Student: What surface does this nanobody cover? The target is an IPT/TIG domain-containing protein from Betaproteobacteria.

Target sequence: MNFLKLRRVVWATLFVCGTAMAAPHASVPSVATVGRPVAVTGGGFNPGALISVRVTGPGDTVSMAAVVVAADGSLTHTLVVAQDGAHRVQLLLADGSAATPELLFQATR

Starting nanobody: QVKLEESGGGLVQAGRSLRLSCAASEHLSNIYIAGWFRQAPGKERESVAVIVISDGETSYADSVKGRFTISRDNAKKTLYLQMNSLKPEDTAVYYCAAVTNKYKPSYSWGQGTQVTVSS

Here is the predicted structure of the unmutated complex.
Amino acid sequence: MNFLKLRRVVWATLFVCGTAMAAPHASVPSVATVGRPVAVTGGGFNPGALISVRVTGPGDTVSMAAVVVAADGSLTHTLVVAQDGAHRVQLLLADGSAATPELLFQATR
Amino acid sequence: QVKLEESGGGLVQAGRSLRLSCAASEHLSNIYIAGWFRQAPGKERESVAVIVISDGETSYADSVKGRFTISRDNAKKTLYLQMNSLKPEDTAVYYCAAVTNKYKPSYSWGQGTQVTVSS
Repeated sequence: MNFLKLRRVVWATLFVCGTAMAAPHASVPSVATVGRPVAVTGGGFNPGALISVRVTGPGDTVSMAAVVVAADGSLTHTLVVAQDGAHRVQLLLADGSAATPELLFQATR
Repeated sequence: QVKLEESGGGLVQAGRSLRLSCAASEHLSNIYIAGWFRQAPGKERESVAVIVISDGETSYADSVKGRFTISRDNAKKTLYLQMNSLKPEDTAVYYCAAVTNKYKPSYSWGQGTQVTVSS
């Protein structure tokens, strides 16, 4: 994780008041089973933010869902895919910009 | 592209209920994601409730779970936010928003309706 980008806060103390929040991050299992739940999890998001979940699968199929970030800055979203093959998951902010790097997984039968 | 118009805001006592409406210029089947957001003075806009139109799946902010319900009426092209057990902390301008493009989830926004909850 790299967030030394908004550095007005002293970091070298046991005292954590005023520390920068971690950058948004997310993960998904790299392999999944068609028809079974796949969890997308993440943290470091602004609480209450709307995150859109765009999944692009084989044949450029696209689906869109959304989740509201929990009070602790975390999110969890469950996917179920219908096709085997490569899938890409993009988490997007309300303005359409990427919240995190794209996630990749392979679905198998 | 989709035009959204909120209504139903007003002044209400804490503990009471209010229902917001959002009229859409298009059939709701043309919308992928719709939601309600709010912005209190001096704060960032936050999401309150969202619904995925195709399957009806919803997600809510922790601060409103159990009190607020998002719903829709396809025949009237209208989204609703039922707000129960209102608190002064719910005071904000409430916005309806929708995504009509499955490739770019850029939201179209209404102009907002004020909700003020008094003690």

Tutor: It covers a largely hydrophobic face of strands, including the target's Leu50, Met64 to Val68 and Leu92, bordered by Arg54 and a loop carrying Ala94 to Gly96. Numbering is sequential along each chain and follows no antibody scheme. All structures and outcomes here are computed, and none is measured. Each mutant is compared with its parent, the best design up to that point.

Student: In the binder's CDR3, Tyr107 rests on the target's Leu50 and Ala94. What does Tyr107 to Phe do?

Tutor: Predicted binding is improved, so this mutant becomes the parent. Phe107 keeps those contacts and adds a backbone hydrogen bond with Ala94. The binder's Ser106 now meets the target's Asp95, while its Tyr103 leaves the target's Val62. Without the hydroxyl, the ring probably settles better on this nonpolar patch.

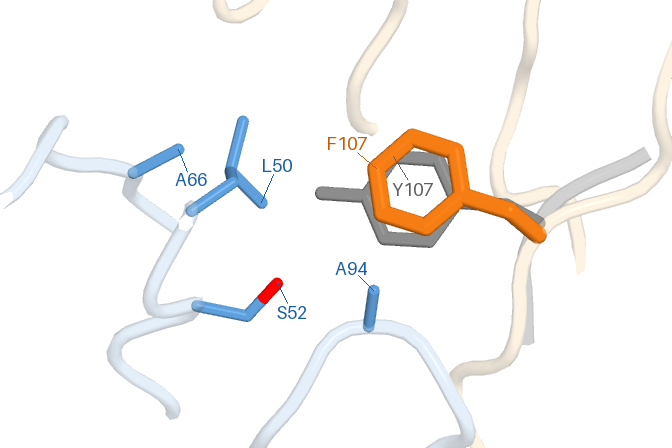
Tyr107 to Phe near the target's Leu50, Ser52, Ala66 and Ala94, with the old side chain gray, the new one orange and target residues blue. Dashes in these pictures mark polar contacts in a single prediction; some don't hold up in repeat predictions, and the text doesn't count them.

Student: Val52 in CDR2 lies against the target's Ala65. What about Val52 to Glu?

Tutor: This is expected to reduce affinity sharply, and the model finds no reliable binding arrangement. A carboxylate here would probably lose its surrounding water with no positive partner to compensate.

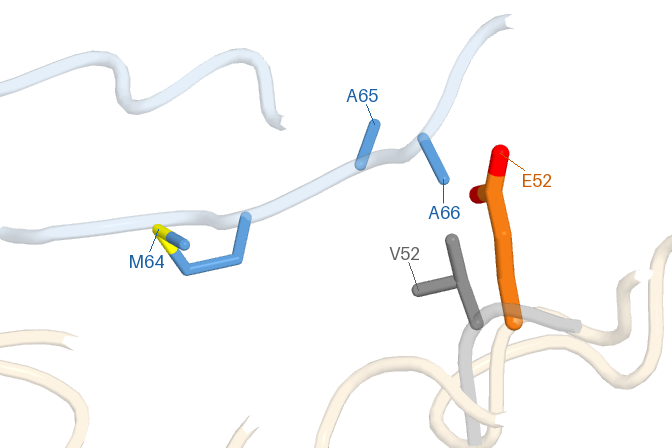
Val52 to Glu beside the target's Met64, Ala65 and Ala66.

Student: Ile33 in CDR1 touches the target's Met64 and Ala66. How does Ile33 to Leu fare?

Tutor: It underperforms in silico. Leu33 keeps both contacts and reaches Ala65 too, but the binder's Ser106 loses Asp95, and Phe107 loses its hydrogen bond with Ala94. Moving the side chain's branch point may shift the binder enough to loosen CDR3.

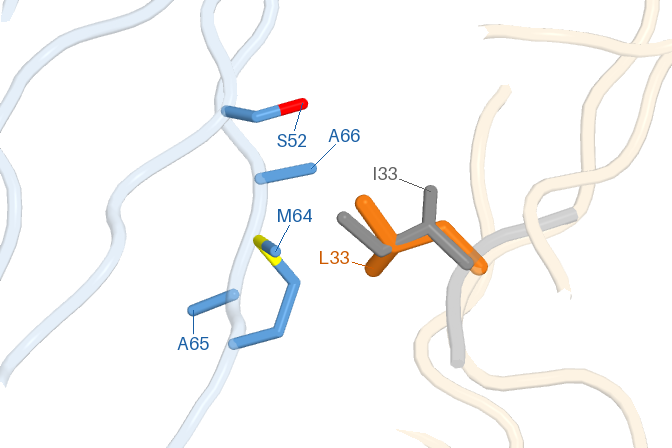
Ile33 to Leu with the target's Ser52, Met64, Ala65 and Ala66.

Student: The binder's Ser106 sits against the target's Asp95. What happens with Ser106 to Tyr?

Tutor: The mutation is predicted to be severely damaging, leaving the docking uncertain. A large, rigid ring may be hard to accommodate beside this target loop.

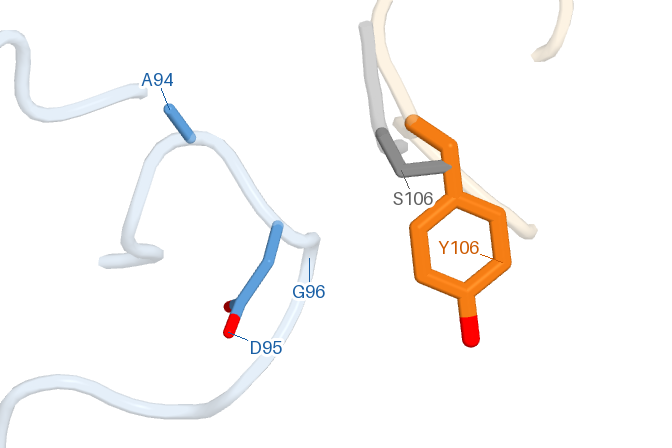
Ser106 to Tyr next to the target's Ala94, Asp95 and Gly96.

Student: Pro105 in CDR3 contacts the target's Met64 and Leu92, and its backbone hydrogen-bonds with Gly96. And Pro105 to Asn?

Tutor: That mutant is far less likely to bind, by the model, and no dependable complex emerges. Proline offers a nonpolar ring and restricts the backbone. Asparagine gives up both properties, and either could matter.

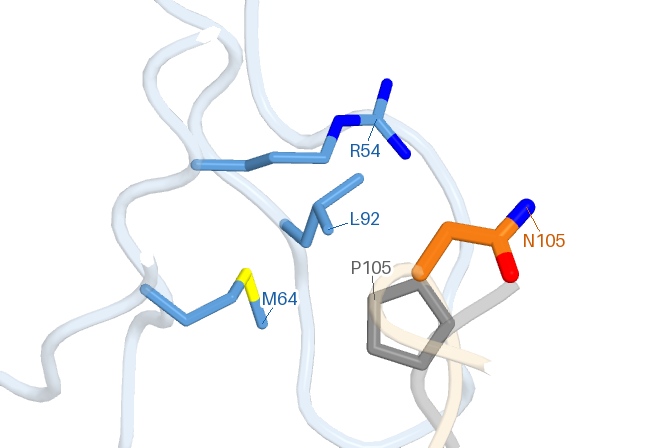
Pro105 to Asn among the target's Arg54, Met64 and Leu92.

Student: Back at the binder's Ser106, which touches the target's Asp95, what does Ser106 to Lys give?

Tutor: It is expected to enhance affinity, and Lys106 joins Phe107 in the parent. The contact is still with Asp95. A flexible, positive side chain plausibly suits that acidic neighbor, although the prediction shows no salt bridge.

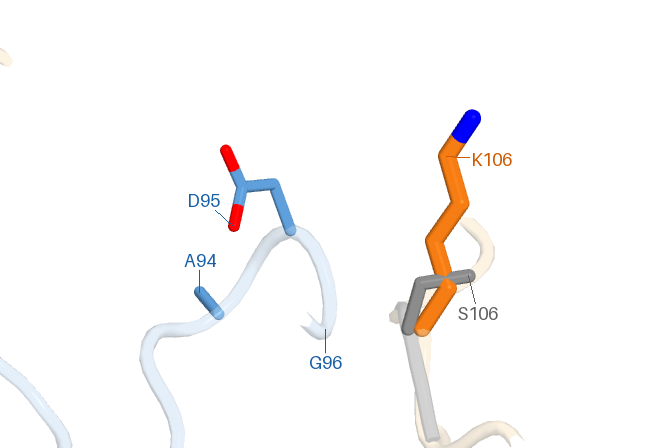
Ser106 to Lys alongside the target's Ala94, Asp95 and Gly96.

Student: The binder's Phe107 lies on the target's Leu50 and Ala94, with a backbone hydrogen bond to the latter. What about Phe107 to Tyr in this parent?

Tutor: Predicted binding is reduced. Tyr107 touches the same residues, but the hydrogen bond disappears. Since that bond involves the backbone, the hydroxyl presumably acts indirectly, by changing how the ring sits.

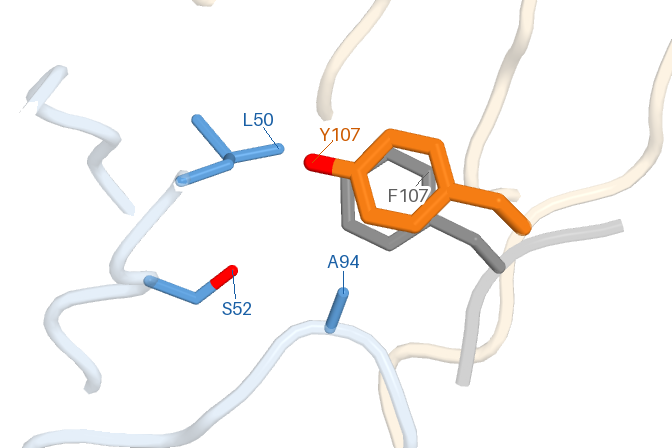
Phe107 to Tyr near the target's Leu50, Ser52 and Ala94.

Student: How does Val52 to Ile do, where the binder meets the target's Ala65?

Tutor: The mutant is less likely to bind, by the model. Ile52 still rests on Ala65, so the contacts do not explain the drop. There may be little room for even one extra carbon.

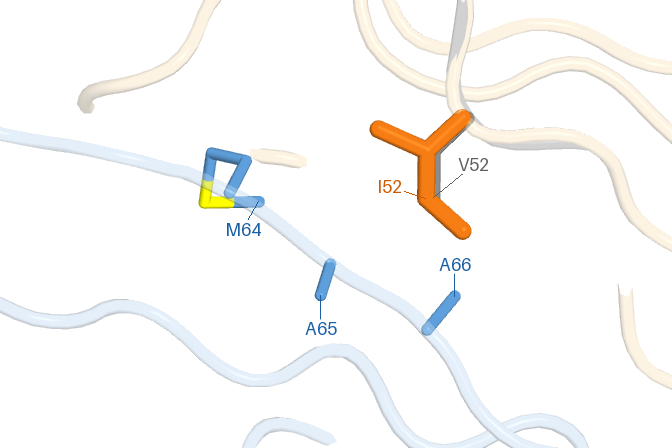
Val52 to Ile beside the target's Met64, Ala65 and Ala66.

Student: And Ile33 to Lys, at the binder's contact with the target's Met64 and Ala66?

Tutor: Predicted binding is greatly reduced, and the model cannot place the nanobody with confidence. Lysine lacks isoleucine's branched shape and would probably bring an unpaired charge onto a nonpolar surface.

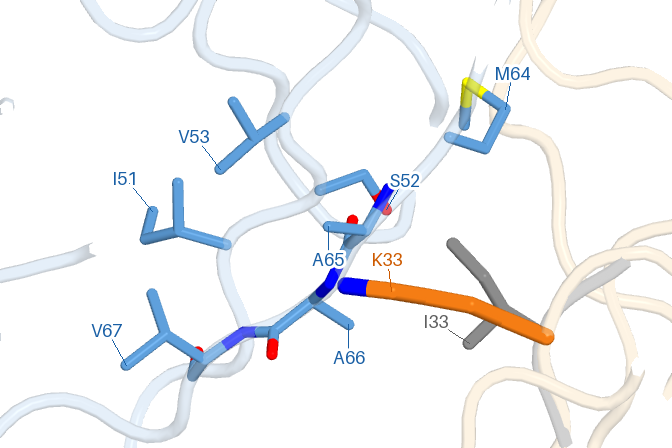
Ile33 to Lys, laid onto the parent's pose, with the target's Ile51 to Val53 and Met64 to Val67.

Student: In this parent, the binder's Pro105 touches the target's Met64 and Leu92. What comes of Pro105 to Ser?

Tutor: It underperforms badly in silico, with no convincing bound arrangement. Serine is small, so excess bulk is an unlikely cause. As with asparagine, the loss of proline's rigidity or nonpolar surface seems more plausible.

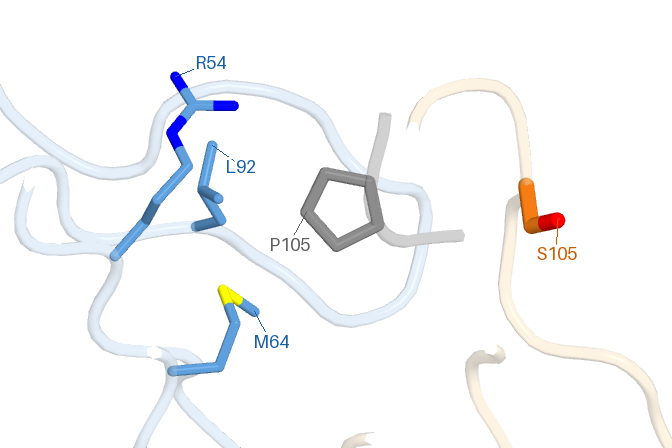
Pro105 to Ser, laid onto the parent's pose, near the target's Arg54, Met64 and Leu92.

Student: The binder's Lys106 leans on the target's Asp95. What about Lys106 to His?

Tutor: This is predicted to be damaging. His106 only grazes Ala94 and Asp95. The binder's Val50 and Pro105 gain the target's Val68 and Gly96, respectively, but its Ser47 stops resting on Leu50, and Phe107 loses the hydrogen bond with Ala94. Histidine is mostly neutral and, like tyrosine, has a stiff ring, so it probably suits Asp95 less well.

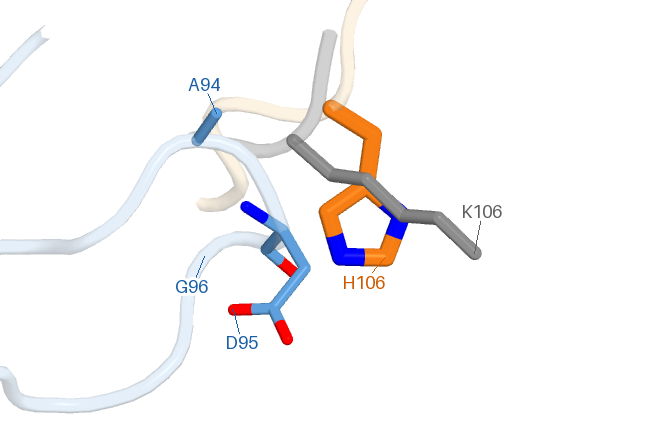
Lys106 to His next to the target's Ala94, Asp95 and Gly96.

Student: Ser59 in CDR2 touches the target's Val67 and Val68 and hydrogen-bonds to the Val68 backbone. How does Ser59 to Ile fare?

Tutor: It is expected to reduce affinity. Ile59 contacts Ala66 and Val68, giving up Val67 and the hydrogen bond. The binder's Ile33 and Val50 both lose Ala66, and its Ser47 no longer rests on Leu50. Even among valines, a small hydroxyl that pairs with the backbone seems more useful than hydrophobic bulk.

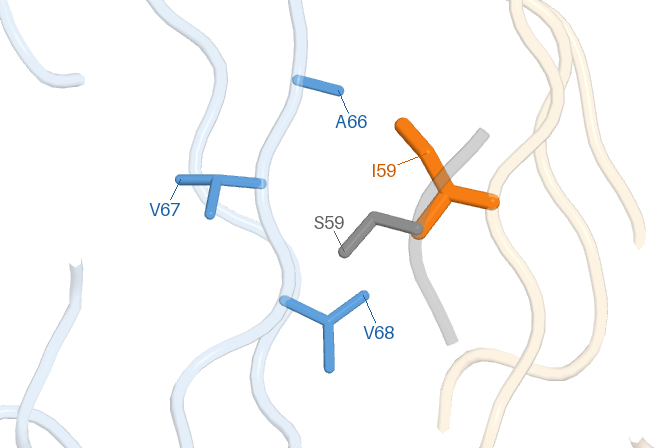
Ser59 to Ile along the target's Ala66, Val67 and Val68.

Student: Tyr103 in CDR3 uses its backbone to hydrogen-bond with the target's Arg54. What does Tyr103 to Val do?

Tutor: Predicted binding is reduced. Val103 keeps that bond, so the contacts offer no explanation. Valine's branching close to the backbone might favor a different loop shape.

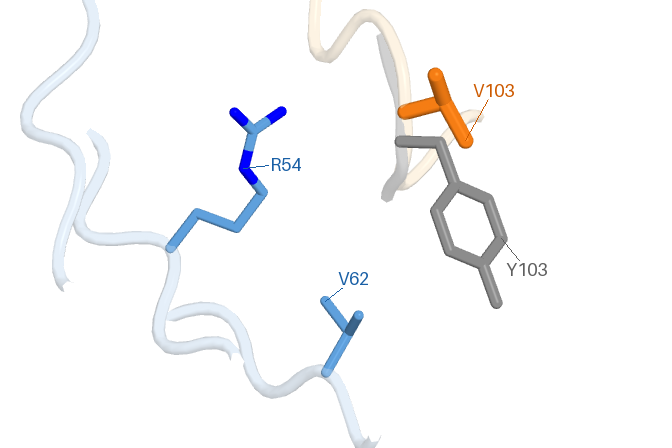
Tyr103 to Val near the target's Arg54 and Val62.

Student: Tyr32 in CDR1 just brushes the target's Met64. And Tyr32 to Leu?

Tutor: This mutant outperforms the parent in silico and replaces it. Leu32 also only skims Met64, but the binder's Val50 gains the target's Val68, and the backbone of its Lys102 now hydrogen-bonds to Arg54. The benefit looks indirect, perhaps because a smaller side chain lets the neighboring loops settle.

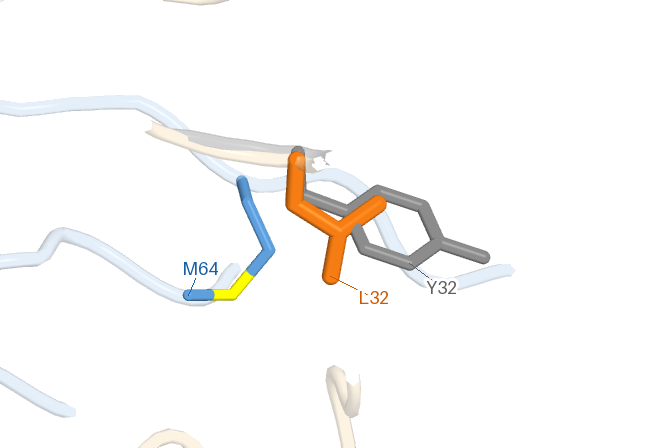
Tyr32 to Leu beside the target's Met64.

Student: What about Val52 to Phe, again where the binder rests on the target's Ala65?

Tutor: It is predicted to be highly damaging, and no trustworthy complex forms. Together with isoleucine and glutamate, this suggests a tight space where side chains larger than valine fit poorly, even hydrophobic ones.

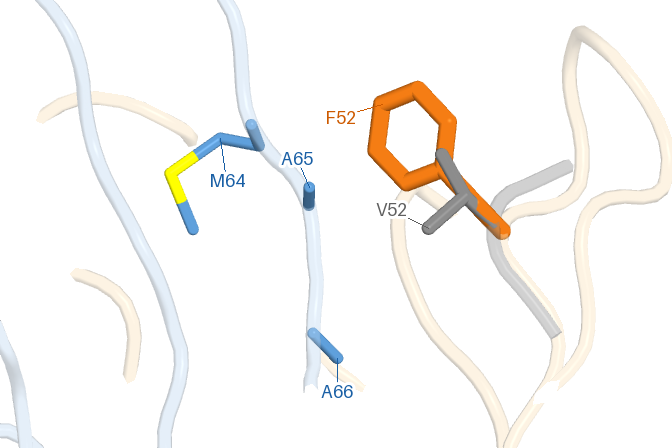
Val52 to Phe with the target's Met64, Ala65 and Ala66.

Student: The binder's Phe107 still covers the target's Leu50 and Ala94 and keeps its backbone hydrogen bond. How does Phe107 to Leu do?

Tutor: By the model, it is much less likely to bind, and its position on the target is unresolved. Tyrosine retains the interface while leucine does not, so this patch appears to need a broad, flat ring.

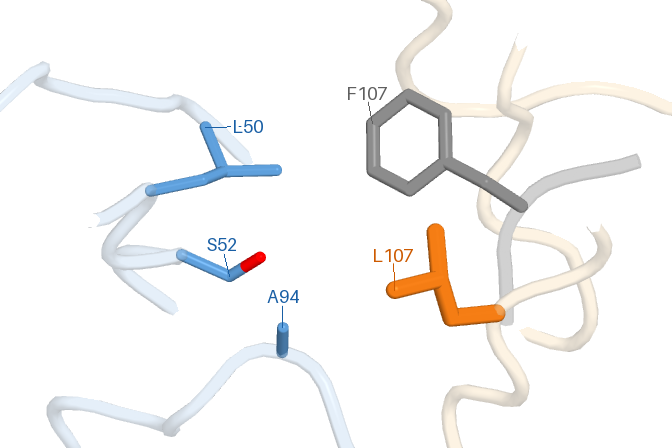
Phe107 to Leu near the target's Leu50, Ser52 and Ala94.

Student: What happens with Ile33 to Val, where the binder touches the target's Met64 and Ala66?

Tutor: A large reduction in affinity is expected. Val33 keeps Ala66 but misses Met64, and the binder's Lys102 loses Met64 as well. Valine seems too short, and leucine has the right size but a different branch point, so isoleucine's reach and shape probably both matter.

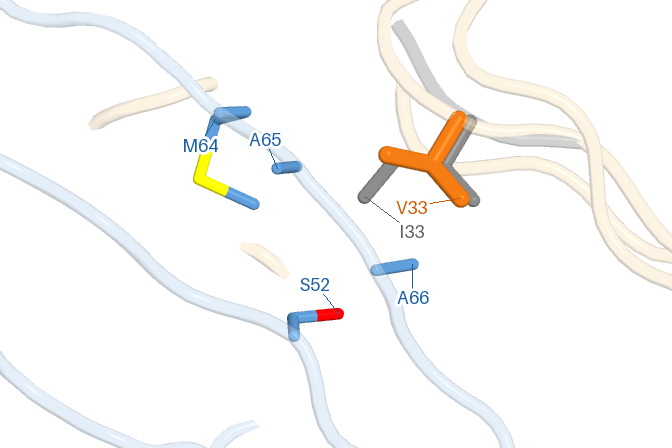
Ile33 to Val by the target's Ser52, Met64, Ala65 and Ala66.

Student: Val99 in CDR3 has no consistent contact with the target. What does Val99 to Leu do?

Tutor: It is predicted to be advantageous and is carried into the parent. Leu99 lightly touches the target's Ser52 and Met64, and the binder's Pro105 gains a contact with Gly96. The longer side chain may fill spare space and support CDR3.

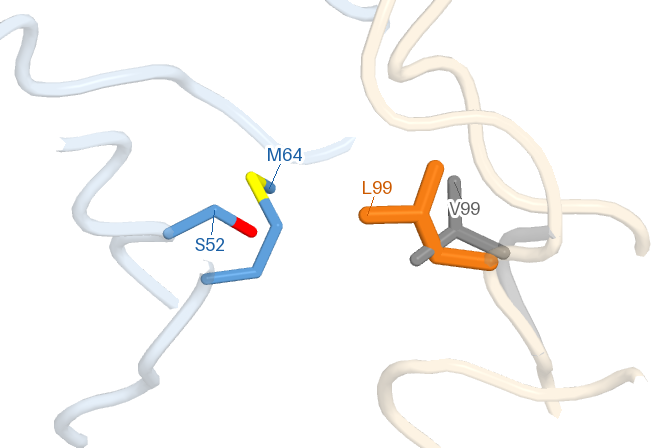
Val99 to Leu near the target's Ser52 and Met64.

Student: Ser54 in CDR2 also lacks a stable target contact. What about Ser54 to Gly?

Tutor: Predicted binding is essentially unchanged, and the parent keeps serine. Gly54 stays clear of the target too, which probably explains why the mutation is tolerated.

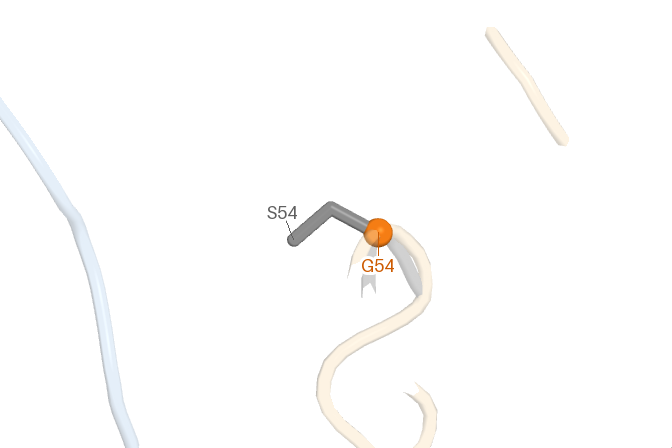
Ser54 to Gly, with no target residue close enough to be drawn.

Student: Which design comes out best overall?

Tutor: The one combining Tyr32 to Leu, Val99 to Leu, Ser106 to Lys and Tyr107 to Phe. It far outperforms the starting nanobody in silico, and its interface is predicted with confidence.

Final sequence: QVKLEESGGGLVQAGRSLRLSCAASEHLSNILIAGWFRQAPGKERESVAVIVISDGETSYADSVKGRFTISRDNAKKTLYLQMNSLKPEDTAVYYCAALTNKYKPKFSWGQGTQVTVSS

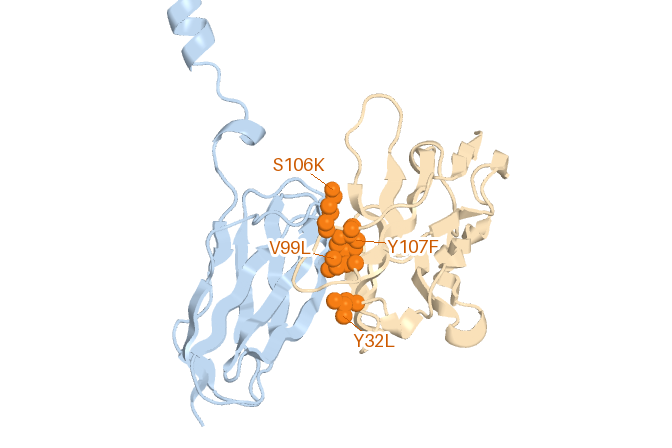
The whole final complex, with the target pale blue, the binder pale orange and the side chains that differ from the start as orange spheres.

Student: So what does this target want from a binder?

Tutor: The predictions favor closely fitted nonpolar side chains on its hydrophobic face. The binder's Ile33 covers the target's Met64 and Ala66, its small Val52 meets Ala65, its rigid Pro105 rests on Leu92 and Gly96, and its aromatic Phe107 lies over Leu50 and Ala94. Leucine is favored at binder positions 32 and 99, where direct contact is light.

Around that core, they favor the binder's flexible, positive Lys106 beside Asp95, its Ser59 hydroxyl against the Val68 backbone, and tyrosine over valine at position 103. The backbone of its Lys102 pairs with Arg54. The binder's Phe37, Glu46, Ser47, Val50 and Asp62 also contact the target, but their preferences are untested.

The changes to avoid, by these predictions, are charge at binder positions 33 and 52, reshaping or shortening Ile33, enlarging Val52, and polar replacements for Pro105. They also disfavor aromatic rings at 106, hydrophobic bulk at 59, and either adding a hydroxyl to Phe107 or removing its ring.